Student: What surface of the target does this binder cover?

Tutor: Mostly a group of beta strands and their neighboring loops, on a type II site-specific deoxyribonuclease from Helicobacter. All structures and outcomes here come from computation, not experiment.

Student: The target sequence is: MLQANYQFKELENSQSFPDFLLFNQELQIWEFLEVKAFQYEKSPAFDIANFESYCDRLLENPKILDIFYLIFAYEMQENGDILIKKIYLHKIYEIAGRSSYYPLKTQVKRGMIYNIRPSGAFKTNKAFVFQNTHEFIQAIYPNKAKNSVL

The starting minibinder, our first working design, is: MSRRLRKLFDFLRYFIRFEPGSVPGLEEYAERLIELARRYERNPDSEEIIRQILEEVQALINAVRRSR

Here is the predicted structure of the unmutated complex.
Amino acid sequence: MLQANYQFKELENSQSFPDFLLFNQELQIWEFLEVKAFQYEKSPAFDIANFESYCDRLLENPKILDIFYLIFAYEMQENGDILIKKIYLHKIYEIAGRSSYYPLKTQVKRGMIYNIRPSGAFKTNKAFVFQNTHEFIQAIYPNKAKNSVL
Amino acid sequence: MSRRLRKLFDFLRYFIRFEPGSVPGLEEYAERLIELARRYERNPDSEEIIRQILEEVQALINAVRRSR
């Protein structure tokens, strides 16, 4: 049944990075999906993934680069209702940001890197910070990309 | 049910409205997902309800993909 397929990552004894593994009936393929949300009138502030965990997972399975992020931009109405203003569907390189000192735009406390944070550039769909997956990998693994591990 | 499926279903029940015209047929997806989420709350072990929710989520993803 479809339910068994949606529990894919629990069997690997690690926090499953993608929320879902869904079968796309129209395309006849399995897709990795993450769901995120942010308030449309504010800069996006959701956590994409823990940086070290993502990097470890990427070395183990490069297919996590194919995860799609389904992102809801919402507005809280005065009566407490939620209005969805826009929906985005992006890969990680289309939502991540650069940093002048760290590998990516991340939450940093006392020089320690925690969660990867988004760039607002994806909201305009004009100029993603990374042009492709290769640029994103080079930001994370400059020595590994140089040594052709990925 | 897995922790991640529960998060999706909990999130889906907060969808009340969508801005018209942002994705063709988005309002219809929202209405169906909200009704399925209510049925799920009453019978969370129903494989049929879970399947219908996941099919609607995939349909939503495909609609968003086509509108890009």

Does methionine in place of the binder's Leu54 compromise binding?

Tutor: No, it is predicted to match the start, which has no reliable pose. The methionine, in helix 3, rests against the target's Phe8 without evident benefit.

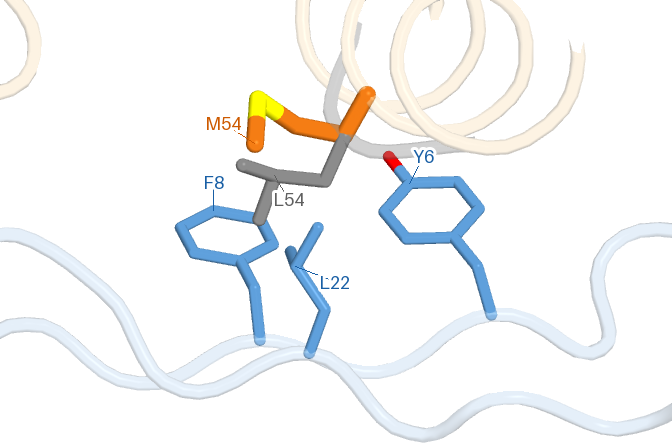
Methionine in place of Leu54 near the target's Tyr6, Phe8 and Leu22, with the old side chain gray, the new one orange and target residues blue. Only one of the repeated predictions is pictured each time, with dashes for its possible hydrogen bonds; the text counts only contacts that most of the models share.

Student: Would ordering phenylalanine in place of Leu8, with alanine in place of Val64, give me a better binder?

Tutor: No, an equivalent one by prediction. The phenylalanine in helix 1 meets the target's Val35 and Phe72, and the alanine in helix 3 meets its Leu89, but these hydrophobic contacts bring no net gain.

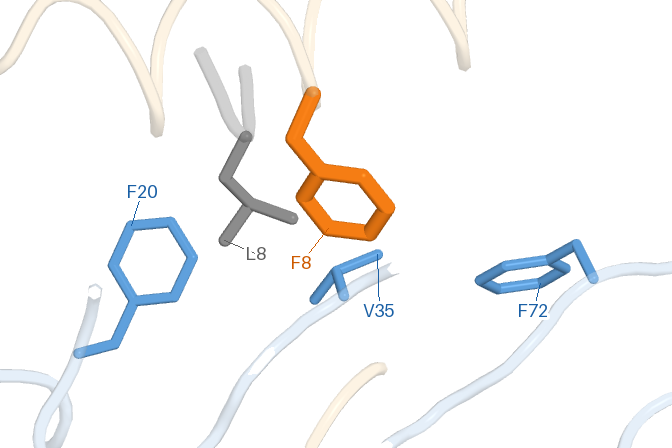
Phenylalanine in place of Leu8, with the target's Phe20, Val35 and Phe72.

Student: Describe how the design with aspartate in place of Glu19 binds.

Tutor: About as the start does, in the model. This loop edit shortens the side chain and keeps its charge, and the pose stays uncertain.

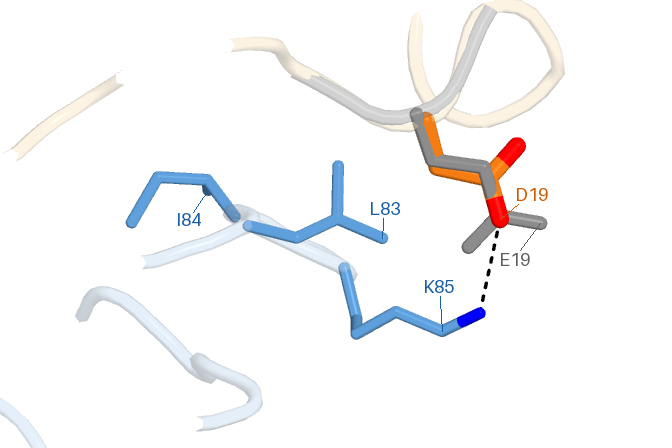
Aspartate in place of Glu19, with the target's Leu83, Ile84 and Lys85.

Student: Does isoleucine in place of Phe18 compromise binding?

Tutor: No, it's a predicted improvement and becomes the working design. A pose now emerges, with this loop residue against the target's Ile84. Isoleucine branches at its beta carbon and favors an extended backbone, which may suit lying alongside a target strand.

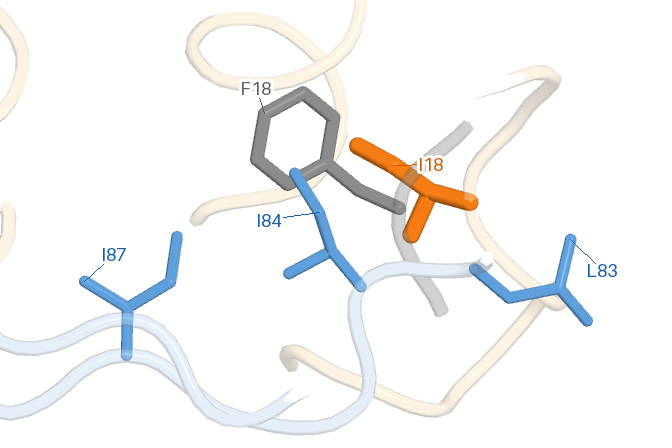
Isoleucine in place of Phe18, with the target's Leu83, Ile84 and Ile87.

Student: Would arginine in place of Ser22, plus methionine in place of Arg68, give me a better binder?

Tutor: No, a far worse one is predicted, with no dependable pose. In the working design, loop residue Ser22 hydrogen-bonds to the target's Ile84 backbone and touches its Lys85. The binder's last residue, Arg68, bonds to the target's Leu89 backbone and forms a salt bridge with its Glu94. Either substitution could be responsible.

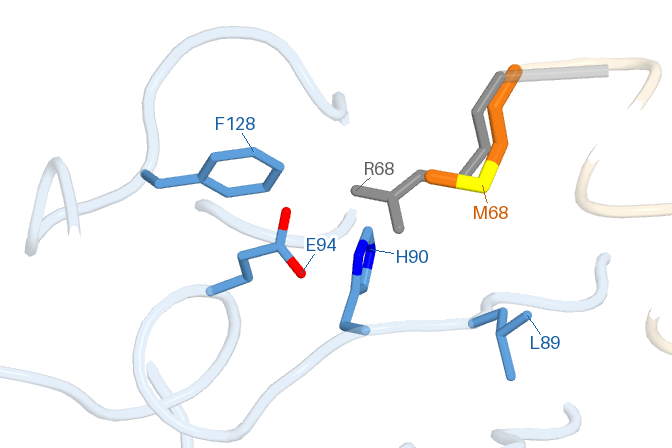
Methionine in place of Arg68, with the target's Leu89, His90 and Glu94.

Student: How does the design with glutamine in place of Arg3 bind?

Tutor: Much as the working design does, by prediction. Neither side chain at this helix 1 position keeps steady contact with the target.

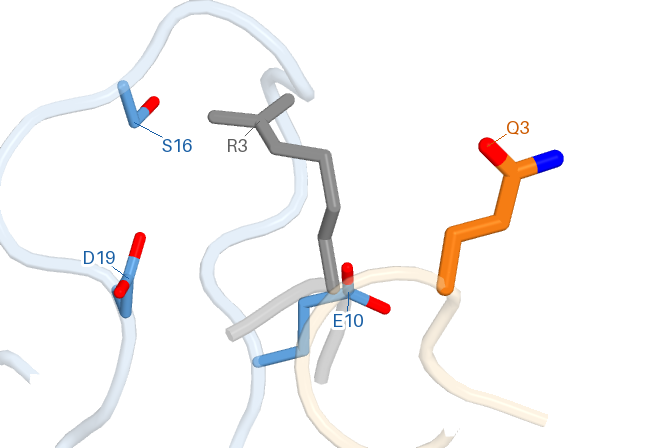
Glutamine in place of Arg3, with the target's Glu10, Ser16 and Asp19.

Student: Does histidine in place of Gln58 compromise binding?

Tutor: Yes, in the model it does. From helix 3, glutamine only grazes the target's Leu22, Phe23 and Asn24. Histidine packs against that leucine and bonds to the Phe23 backbone, so the contacts don't explain the decline.

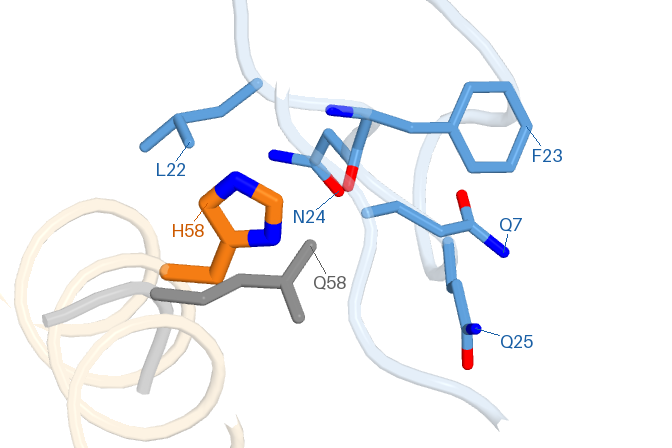
Histidine in place of Gln58, with the target's Leu22, Phe23 and Asn24.

Student: Would ordering leucine in place of Arg51 give me a better binder?

Tutor: No, a computed equivalent. This helix 3 position trades contact with the target's Tyr6 for its Leu2. Elsewhere, the binder's Glu19 gains contacts from the target's Leu83 to Lys85, while the binder's Arg17 loses a salt bridge.

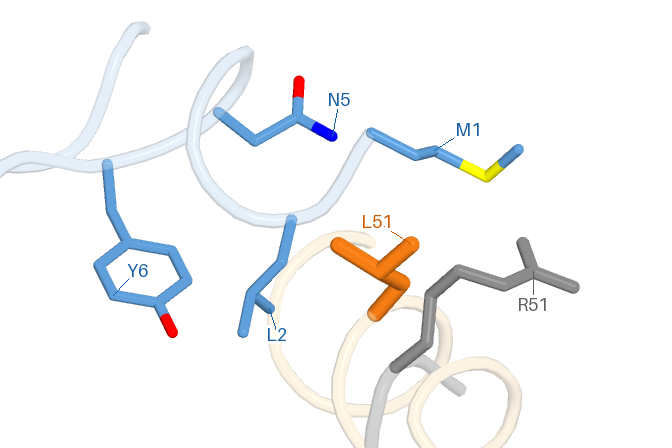
Leucine in place of Arg51, with the target's Leu2 and Tyr6.

Student: Describe binding with valine in place of Ile16 and methionine in place of Arg17.

Tutor: It is predicted to be about the same. In this loop, valine keeps isoleucine's packing on the target's Asp81 and backbone bond to its Ile82. Methionine still touches the target's Leu83, gives up arginine's salt bridge to Asp81 and adds a backbone bond to Ile84. That salt bridge seems dispensable.

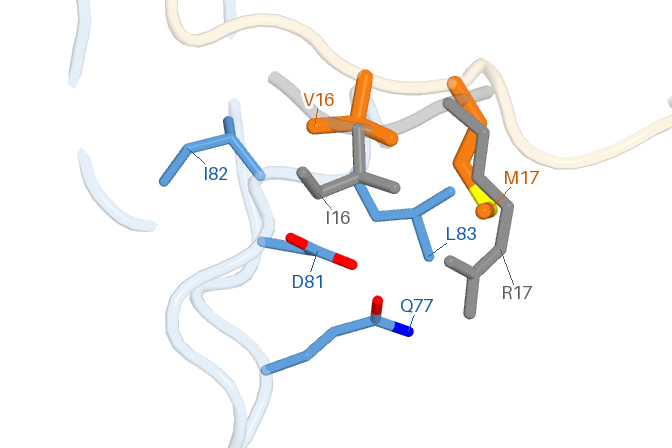
Valine in place of Ile16 and methionine in place of Arg17, with the target's Asp81, Ile82 and Leu83.

Student: Does leucine in place of Ile16 compromise binding?

Tutor: Yes, the prediction is worse, and the pose that holds isoleucine against the target's Asp81 and Ile82 becomes uncertain. Isoleucine and valine are both beta-branched and leucine isn't, so branching may support the backbone pairing here.

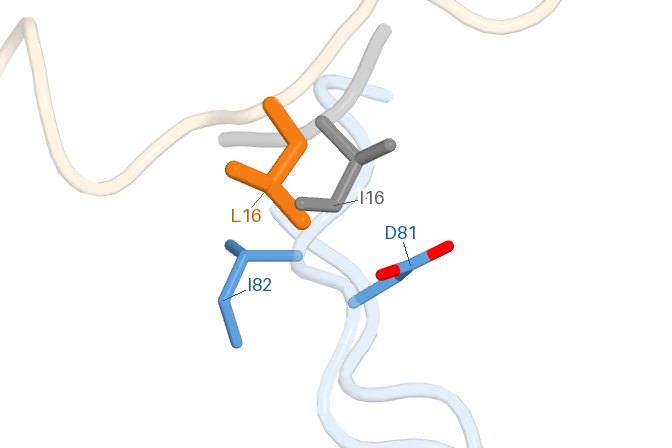
Leucine in place of Ile16, with the target's Asp81 and Ile82.

Student: Would glutamine in place of Asn62 give me a better binder?

Tutor: No, a worse one is expected. Asparagine, in helix 3, just brushes the target's Asn24, and glutamine has no lasting contact. So small a difference hardly explains the result.

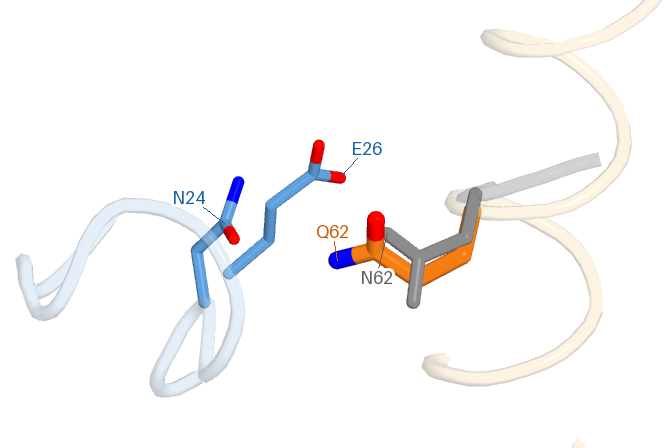
Glutamine in place of Asn62, with the target's Asn24 and Glu26.

Student: How does the design with methionine in place of Leu60 and lysine in place of Asn62 bind?

Tutor: More weakly, by prediction, and without a reliable pose. Leu60 in helix 3 ordinarily nestles against the target's Leu70, Phe72 and Ile87. Disturbing that hydrophobic fit could matter, but position 62 is also sensitive, so neither edit can be singled out.

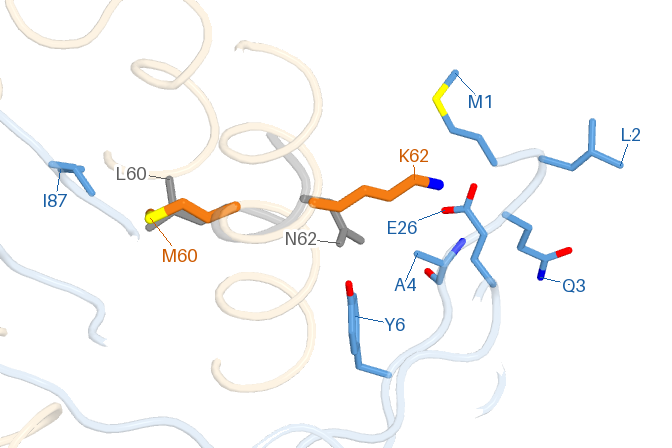
Methionine in place of Leu60 and lysine in place of Asn62, with target residues including Tyr6, Glu26 and Ile87.

Student: Does aspartate in place of Ser22 compromise binding?

Tutor: Yes, severely in the model, leaving no trustworthy pose. Serine's small hydroxyl can bond to the target's Ile84 backbone, and a larger, charged group may fit poorly there. That would also fit the earlier design carrying arginine at this position.

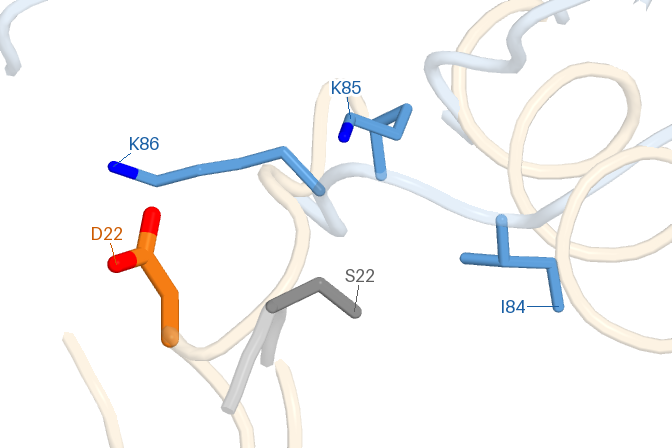
Aspartate in place of Ser22, laid onto the earlier design's pose, with the target's Ile84, Lys85 and Lys86.

Student: Would ordering asparagine in place of Val23 give me a better binder?

Tutor: Yes, a far better one by prediction, and it becomes the working design. Valine in this loop only packs against the target's Lys86 and Ile87. Asparagine keeps the Lys86 contact and hydrogen-bonds to the backbone of Lys85 and Ile87, its amide probably satisfying exposed groups on the strand's edge. The binder's Ser22 loses its bond to the target's Ile84, while the binder's Glu19 gains a backbone bond there.

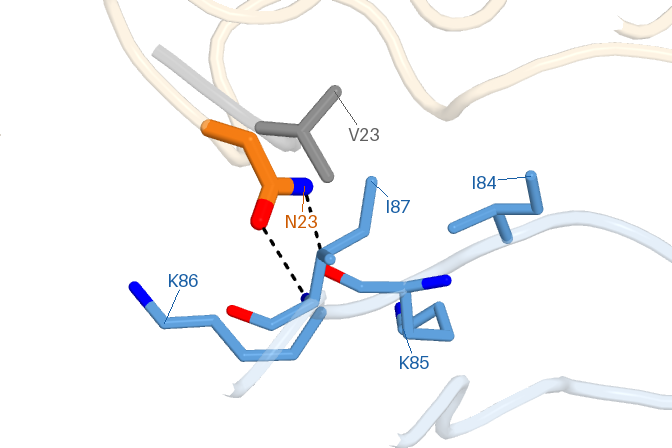
Asparagine in place of Val23, with the target's Lys85, Lys86 and Ile87.

Student: Describe binding with valine in place of Ile18 and histidine in place of Arg65.

Tutor: It is computed to be weaker. Valine still touches the target's Ile84. Histidine, in helix 3, keeps arginine's packing on the target's Phe68 and Leu89, but the salt bridge to its Glu31 becomes a hydrogen bond. The lost charge or the smaller side chain at 18 could be the cost.

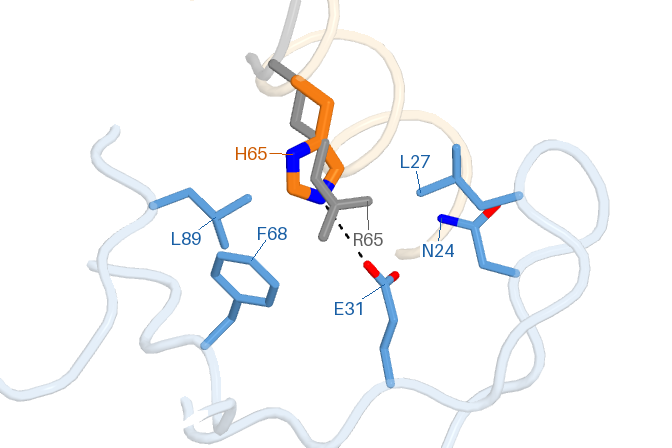
Histidine in place of Arg65, with the target's Glu31, Phe68 and Leu89.

Student: Do methionines in place of Phe11 and Val57 compromise binding?

Tutor: No, they are a predicted improvement, and both enter the working design. In helix 1, Met11 keeps phenylalanine's contact with the target's Val35 and adds its Ala37. In helix 3, Met57, like valine, only skims the target's hydrophobic residues, now including Phe8. Flexible side chains may fit this surface better, though the credit can't be divided.

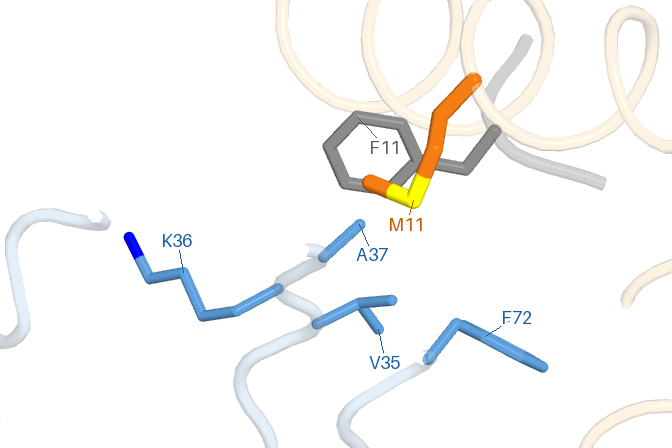
Methionine in place of Phe11, with the target's Val35, Ala37 and Phe72.

Student: Would phenylalanine in place of Ile61 give me a better binder?

Tutor: Yes, a better one in the model, so it is kept. From helix 3, isoleucine touches the target's Leu33, Leu70 and Leu89. The ring gives up Leu70 but adds Leu22 and Phe68, probably filling this hydrophobic patch more fully.

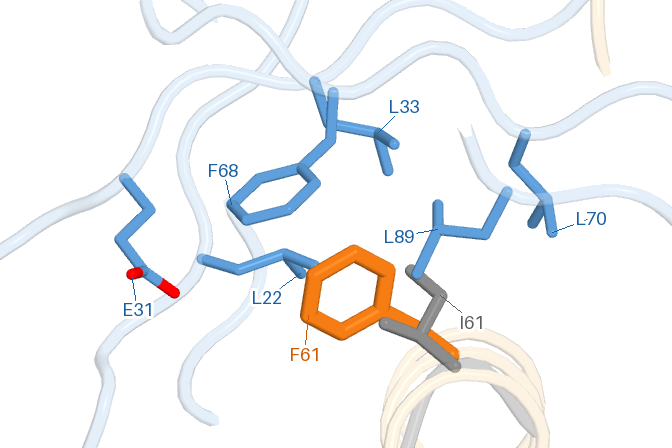
Phenylalanine in place of Ile61, with the target's Leu22, Leu33, Phe68 and Leu89.

Student: Which design is best overall?

Tutor: That one, carrying Met11, Ile18, Asn23, Met57 and Phe61. It is predicted to bind far better than the start, with a confidently modelled interface.

Its sequence is: MSRRLRKLFDMLRYFIRIEPGSNPGLEEYAERLIELARRYERNPDSEEIIRQILEEMQALFNAVRRSR

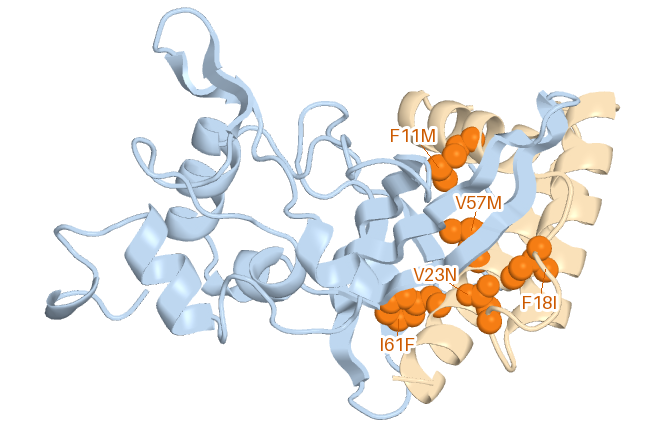
The whole final complex, with the target pale blue, the binder pale orange and side chains that differ from the start as orange spheres.

Student: So what does this target want from a binder?

Tutor: The predictions favor a loop whose backbone pairs with the target's strand at Ile82 and Ile84. In that binder loop they favor beta-branched side chains at 16 and 18, a small serine at 22, and above all asparagine at 23, bonding to the target's backbone.

On the helices, they favor hydrophobic cover: Met11 over the target's Val35 and Ala37, Met57 on its Phe8, Leu60 on its Phe72 and Ile87, and an aromatic ring at 61 among its Leu22, Leu33, Phe68 and Leu89. The binder's Arg65 and Arg68 pair with the target's Glu31 and Glu94 and look worth keeping, though neither is changed alone.

Binder positions 3, 17 and 51 appear tolerant. The predictions disfavor charge at 22, leucine at 16, histidine at 58 and longer side chains at 62.